# Fitting a minibinder to a sigma factor's helices and loop

Oily side chains, charged groups and exposed backbone lay side by side at this site, posing a chemical problem: how to cover the nonpolar surface without leaving buried polar groups unpaired. The target was a Sigma-70 family RNA polymerase sigma factor from Streptomyces, possibly a single domain of it.

Target sequence: MEKRAKHFKRLIEKRIASQHVEDVWQEALVRLLQRLQTGHVIDNLDAYMATVCSNTTTDMLRHLGRRAQSLTGEAVEAELDRTGFVVNFDHNPEFERIQKILRAELTAYQHKVYILKHHYGLDSRSIADLVGAAGPGAVRQALRAANRRLRVPAVFEQLSSTED

Starting 79-residue minibinder: SREILKEALKDPEGRELYDEILEAAEEYFKISEEMQDLKENDPEAAKEKVPILYREASETSREMKELYERAIEVARRNQ

Predicted complex (target, then binder):
Amino acid sequence: MEKRAKHFKRLIEKRIASQHVEDVWQEALVRLLQRLQTGHVIDNLDAYMATVCSNTTTDMLRHLGRRAQSLTGEAVEAELDRTGFVVNFDHNPEFERIQKILRAELTAYQHKVYILKHHYGLDSRSIADLVGAAGPGAVRQALRAANRRLRVPAVFEQLSSTED
Amino acid sequence: SREILKEALKDPEGRELYDEILEAAEEYFKISEEMQDLKENDPEAAKEKVPILYREASETSREMKELYERAIEVARRNQ
């Protein structure tokens, strides 16, 4: 376990100051333990734990200085098993509205990469490892293509709705 | 939450439970790796071995749950 914990702590340390790494790791471990209480076996524990560590790091960063958006780690586990989409366990009508627009405008691959980047806050290297892309460059190309689609004025206006 | 775990780690019993959780987690990671390796590299062997490994993972998961519940108890006792 020491070698695995060190591996995941290195992933965390890339995104947050060293004094927070142990706290993020312990919270990620607690999230794993809570997931295991459901009784379901996790097929790819390395992939799941990498995602949980990333989500927990994002949550800690937002706690320390930013509270702009909510992320859930539970939705990522379901979607990384080749379903193609991330599902948020907490129903949010604004989030669902945005996901409908993204699914309509983006390929399934672009949508997955976009959500991992902008909703879950993963870097391109971590995304590439999770989705099996050739490298972080391929992920950045997918993000650029997604952004071009979403910058079309009609689409941008739909995404920018603030009445809710 | 991590606060509960931090409180448990202040107690020698809580520290021992944490170490046992980490040992069980390592076993679960090894089982998961073996299942993935079989599925990718030896699908015929996977048909026989993955169900056995799945049951072992389930037993390990149950042990981790029990250890975690004991760690929570230690934390609450110290608060």

All structures and all gains or losses in binding were computed, and none was checked by experiment. Each step applied one or more swaps to the binder's working design, the best so far, and was compared with it. Swaps always name binder residues.

## The second helix and its flanks

The first step was F29L. Binder F29, on the second helix, lay among target M1, R4, F8, L45, D46 and M49. Computed binding went down sharply, and the variant could not be placed reliably on the target. Leucine is oily too, but probably lacked the breadth to fill this pocket.

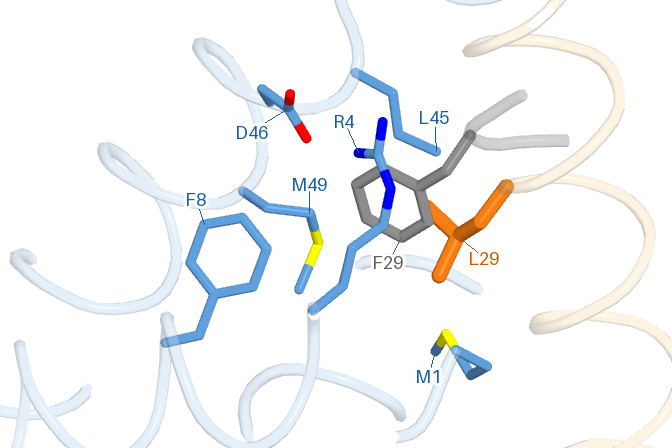
F29L beside target M1, R4, F8, L45, D46 and M49, with the old side chain gray, the new one orange and target residues blue. Each close-up shows one of several predicted models, with close polar atoms joined by dashes; some don't hold up in repeat predictions, and the text doesn't count them.

Next came K6R+M64P. On the binder's first helix, K6 formed a salt bridge with target D23; on its third, M64 rested against target L33 and L36. The pair was predicted to be very damaging and gave no trustworthy complex. Proline disrupts helices, making it the likelier culprit, but the swaps were not separated.

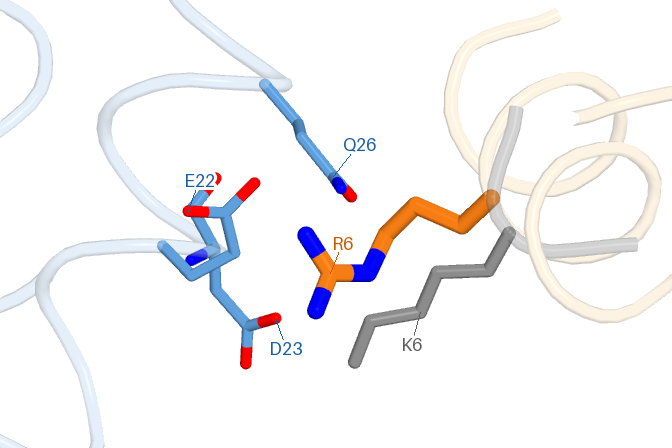
K6R, overlaid on the earlier pose, near target E22, D23 and Q26.

Q36H changed a second-helix glutamine that hydrogen-bonded to the backbone of target D43 and touched N44. Predicted binding was much weaker, with no dependable placement. A shorter, stiffer histidine may have been unable to reach the same backbone group.

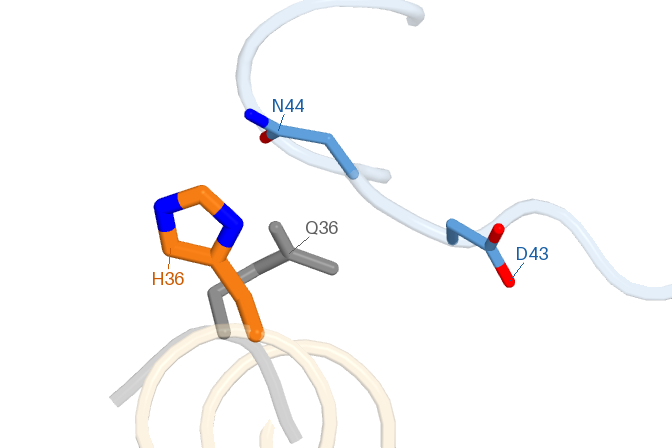
Q36H beside target D43 and N44.

## The third helix and the target's loop

Y68F removed the hydroxyl from a third-helix tyrosine lying against target L33. Computed binding went up greatly, and this became the working design. The new ring touched target L33, Q34 and Q37, while binder S61 gained a hydrogen bond to the backbone of target L36 and binder K6 lost its salt bridge. Shedding a hydroxyl that is costly to bury may have let the helix settle more snugly.

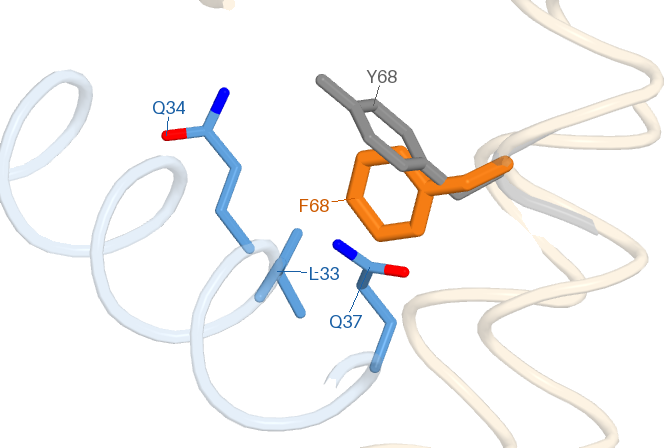
Y68F with target L33, Q34 and Q37, the old binder overlaid on the new pose.

The following step combined K39R+Y54R. Binder K39 formed a salt bridge with target D43, and binder Y54 leaned on target V41. The result was a better predicted binder, and both swaps were carried forward. Both arginines paired with D43, and R54 also maintained the V41 contact. Arginine's long stem and charged tip plausibly suited a greasy residue beside an acid, though this step alone could not divide the credit.

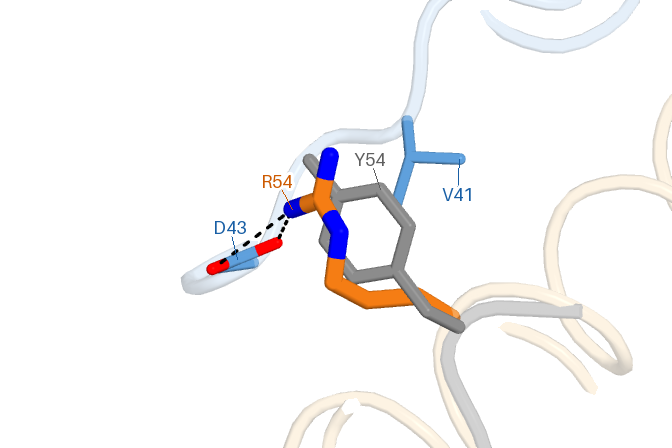
Y54R beside target V41 and D43.

## The second helix against the oily surface

A25F enlarged a binder alanine that only grazed target L33 and L36. Predicted binding was weaker. The ring reached target R4, A5, F8, W25, L32, L45 and M49, but binder R2 lost its salt bridge to target E27, and binder L22 left target L29. The bulk probably shifted the fit, so a well-surrounded side chain did not mean a better interface.

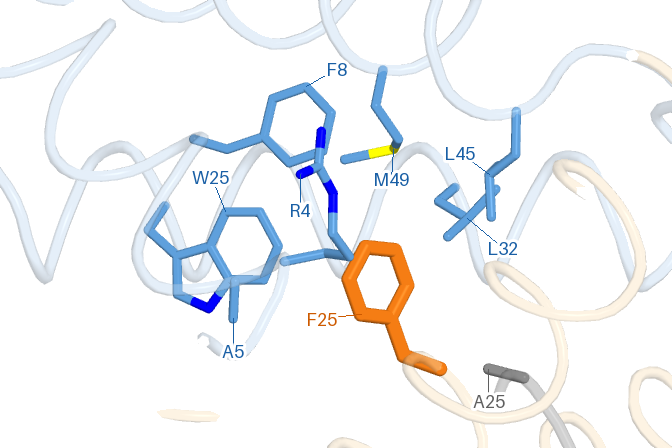
A25F among target R4, A5, F8, W25, L32, L45 and M49.

F29L was then tried on the updated working design, where the ring touched target M1, R4, F8, L32, L45 and M49. It was again predicted to be severely damaging, leaving no credible bound arrangement. The gains elsewhere apparently could not make up for an underfilled pocket.

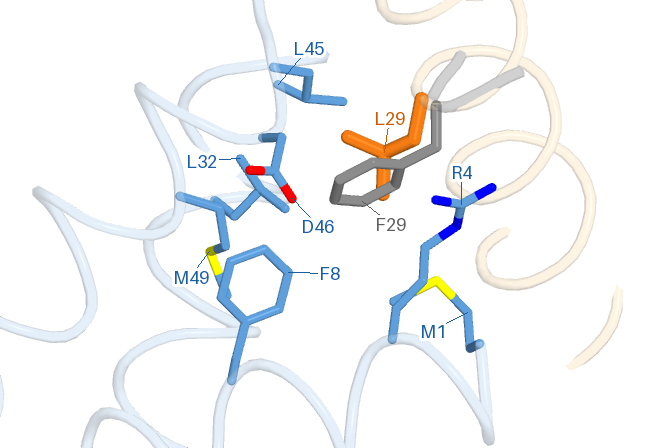
F29L, overlaid on the earlier pose, with target M1, R4, F8, L32, L45, D46 and M49.

F29Y+A57L altered that same ring along with a third-helix alanine that only brushed target V41. Computed binding fell steeply. Binder L57 met V41, while binder Y29 hydrogen-bonded to target D46 and kept R4 and L45 but lost M1, F8, L32 and M49. The hydroxyl may have drawn the ring away from its oily neighbors, although the leucine could also have contributed.

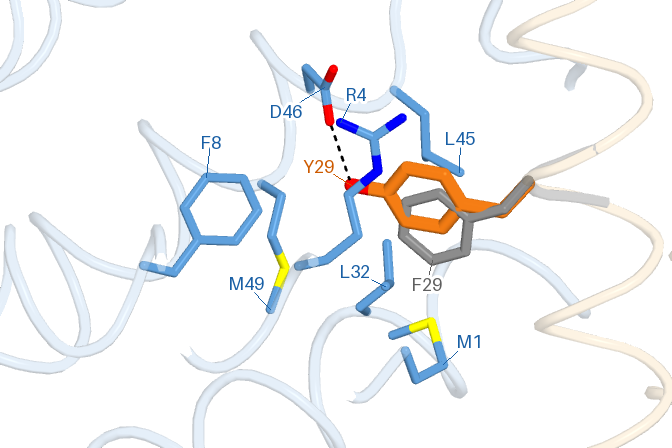
F29Y with target M1, R4, F8, L32, L45, D46 and M49, the old binder overlaid on the new pose.

## In and around the loop contacts

T60V replaced a third-helix threonine with no lasting contact to the target. The swap was predicted to be tolerated, with essentially no change, and was not kept. Valine, similar in shape, also stayed clear of the target.

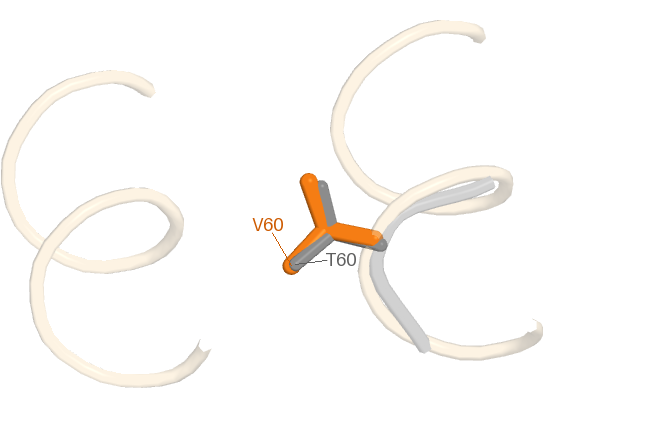
T60V, with no target residue close enough to draw.

R39N shortened and neutralized a binder arginine that lay against target D43 in a salt bridge. Predicted binding stayed about the same, and the working design retained R39. Asparagine made no persistent target contact, suggesting that this bridge was dispensable, perhaps because binder R54 paired with the same acid.

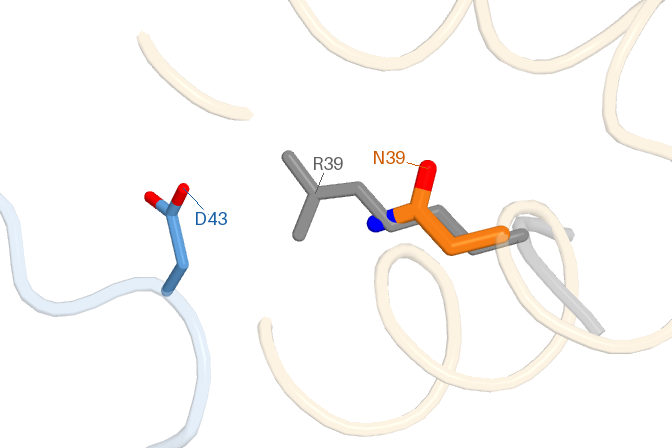
R39N near target D43.

With S32L, the change fell on a binder serine that touched target L45 and hydrogen-bonded to the backbone at D43 and L45. This was a far poorer predicted binder, with no reliable pose to inspect. Leucine cannot make those side-chain hydrogen bonds and probably crowded the loop as well.

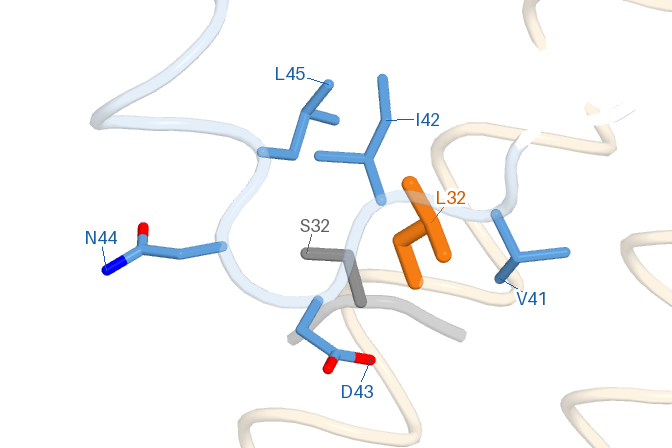
S32L beside target V41, I42, D43, N44 and L45.

R54M removed the charge from the binder arginine that touched target V41 and paired with D43. Computed binding went down. Methionine preserved the V41 contact but lost the salt bridge. Together with R39N, this suggested that position 54 supplied the more valuable charge.

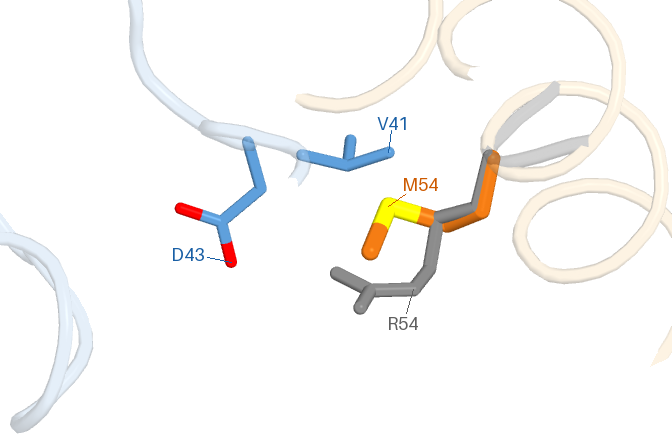
R54M with target V41 and D43, the old binder overlaid on the new pose.

## Along the target's helices

R2H+F68Q changed two distant binder positions. R2 paired with target E27 and touched V30, while F68 lay against target L33 and Q37. Predicted binding was far weaker. Binder H2 touched only target Q26, and binder Q68 still met L33 and hydrogen-bonded to Q37. Losing the salt bridge, the ring or both could have been responsible.

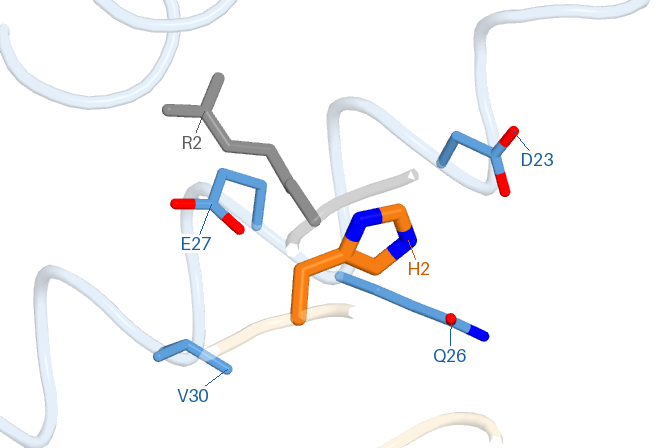
R2H near target D23, Q26, E27 and V30.

A25Q returned to the binder alanine at the fringe of target L33 and L36. Computed binding dropped heavily, and no convincing complex emerged. Since phenylalanine had also fared poorly, space was probably limited here, and burying a polar amide may have added to the cost.

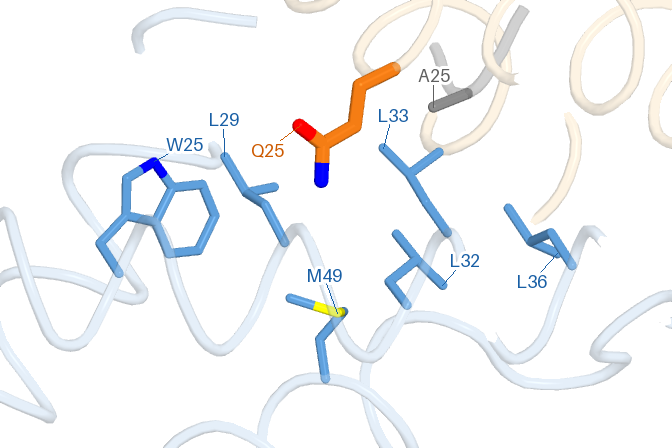
A25Q among target W25, L29, L32, L33, L36 and M49.

F29M put a flexible chain in place of the binder ring surrounded by target M1, R4, F8, L32, L45 and M49. It was predicted to be highly damaging. Methionine reached only M1 and L45, and binder R2 lost its hold on target E27 and V30. As with leucine, oiliness alone seemed no substitute for phenylalanine's broad, flat face.

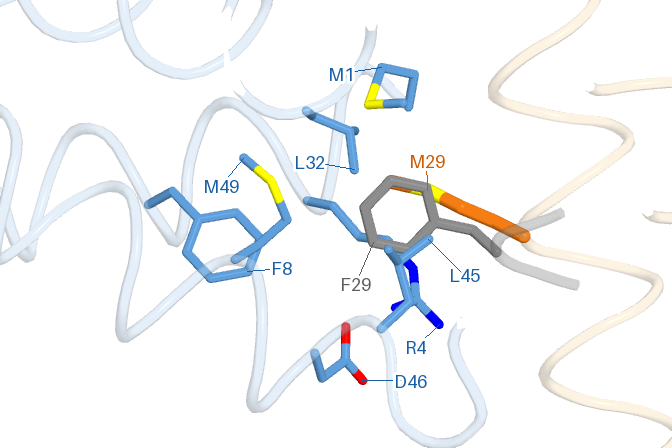
F29M with target M1, R4, F8, L32, L45, D46 and M49.

## The second helix from loop to rim

Y28H replaced a binder tyrosine that rested on target L36 and L45 and hydrogen-bonded to the backbone of I42. The variant was a much poorer predicted binder. Histidine still touched both leucines but missed I42, and binder S61 lost its bond to the backbone of target G39. Tyrosine's length probably let it cover oily surface and reach the loop at once.

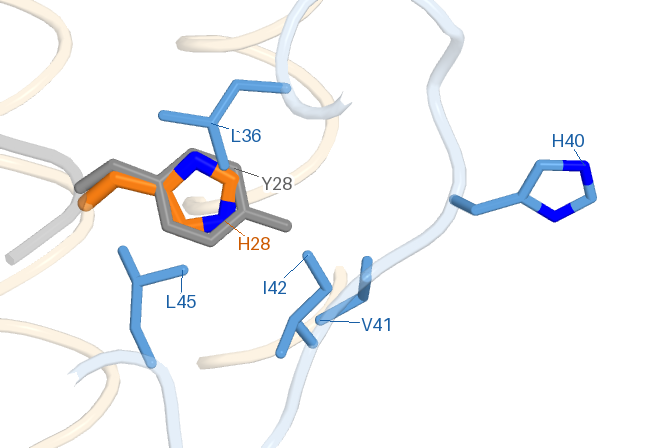
Y28H beside target L36, H40, V41, I42 and L45.

S32M revisited the binder serine bonded to the backbone of target D43 and L45. Predicted binding weakened drastically, and the model could not position the variant with confidence. Flexible methionine did no better than leucine in this respect, consistent with a need for a small hydrogen-bonding group.

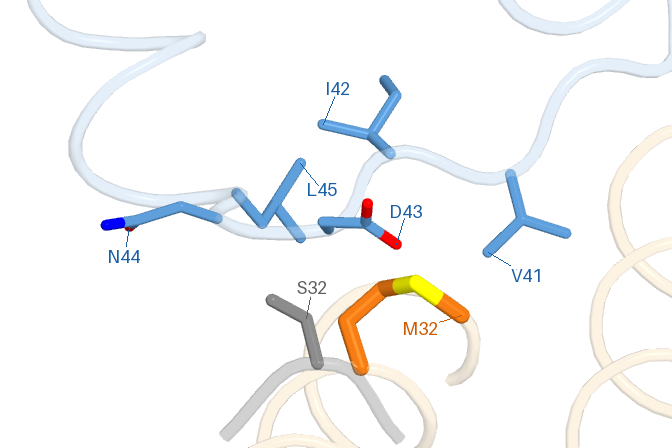
S32M beside target V41, I42, D43, N44 and L45.

R2K+L22K introduced two lysines into the binder. R2 had engaged target E27 and V30, and L22 had covered target L29 and L33. Computed binding went down a long way, without a dependable structure. A charge against those leucines seemed the likelier problem, since position 2 stayed positive, but neither swap was tested alone.

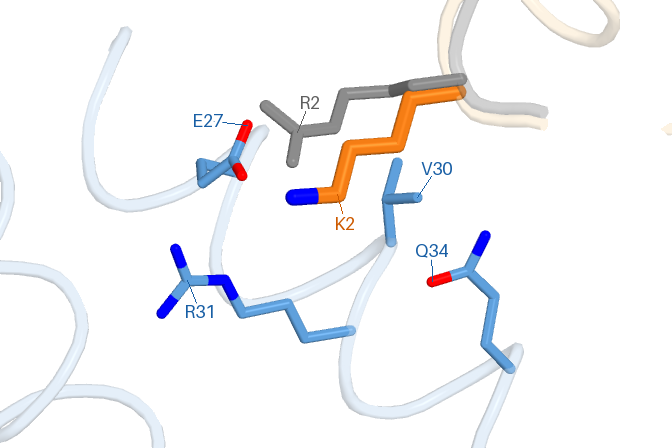
R2K, overlaid on the earlier pose, near target E27, V30, R31 and Q34.

## The assembled interface

The best design overall carried K39R+Y54R+Y68F. It had a confidently modelled interface and was a far better predicted binder than the start.

Final sequence: SREILKEALKDPEGRELYDEILEAAEEYFKISEEMQDLRENDPEAAKEKVPILRREASETSREMKELFERAIEVARRNQ

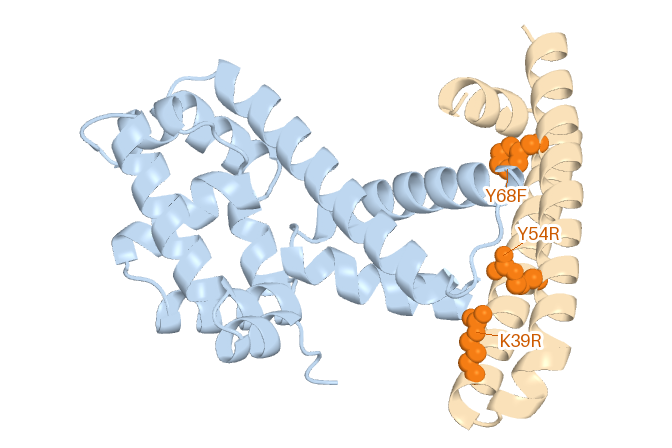
The final complex, with the target pale blue, the binder pale orange and side chains differing from the start as orange spheres.

The predictions favored phenylalanine at binder position 29, in the pocket around target F8, L45 and M49, and at 68, against target L33 and Q37. Binder L22 and M64 covered neighboring oily surface, and R2 paired with target E27, though these were changed only in combinations. Along the target's loop, the preference was for side chains that reached its backbone: tyrosine at 28, a small serine at 32 and glutamine at 36. Arginine at 54 suited target V41 and D43, whereas positions 39 and 60 accepted the alternatives tried.

The predictions argued against enlarging binder A25 or S32, replacing the F29 ring with an aliphatic chain, shortening Y28 or Q36 to histidine, restoring the hydroxyl at 68 and removing the charge at 54. More tentatively, they also discouraged proline at 64 and a charge at 22.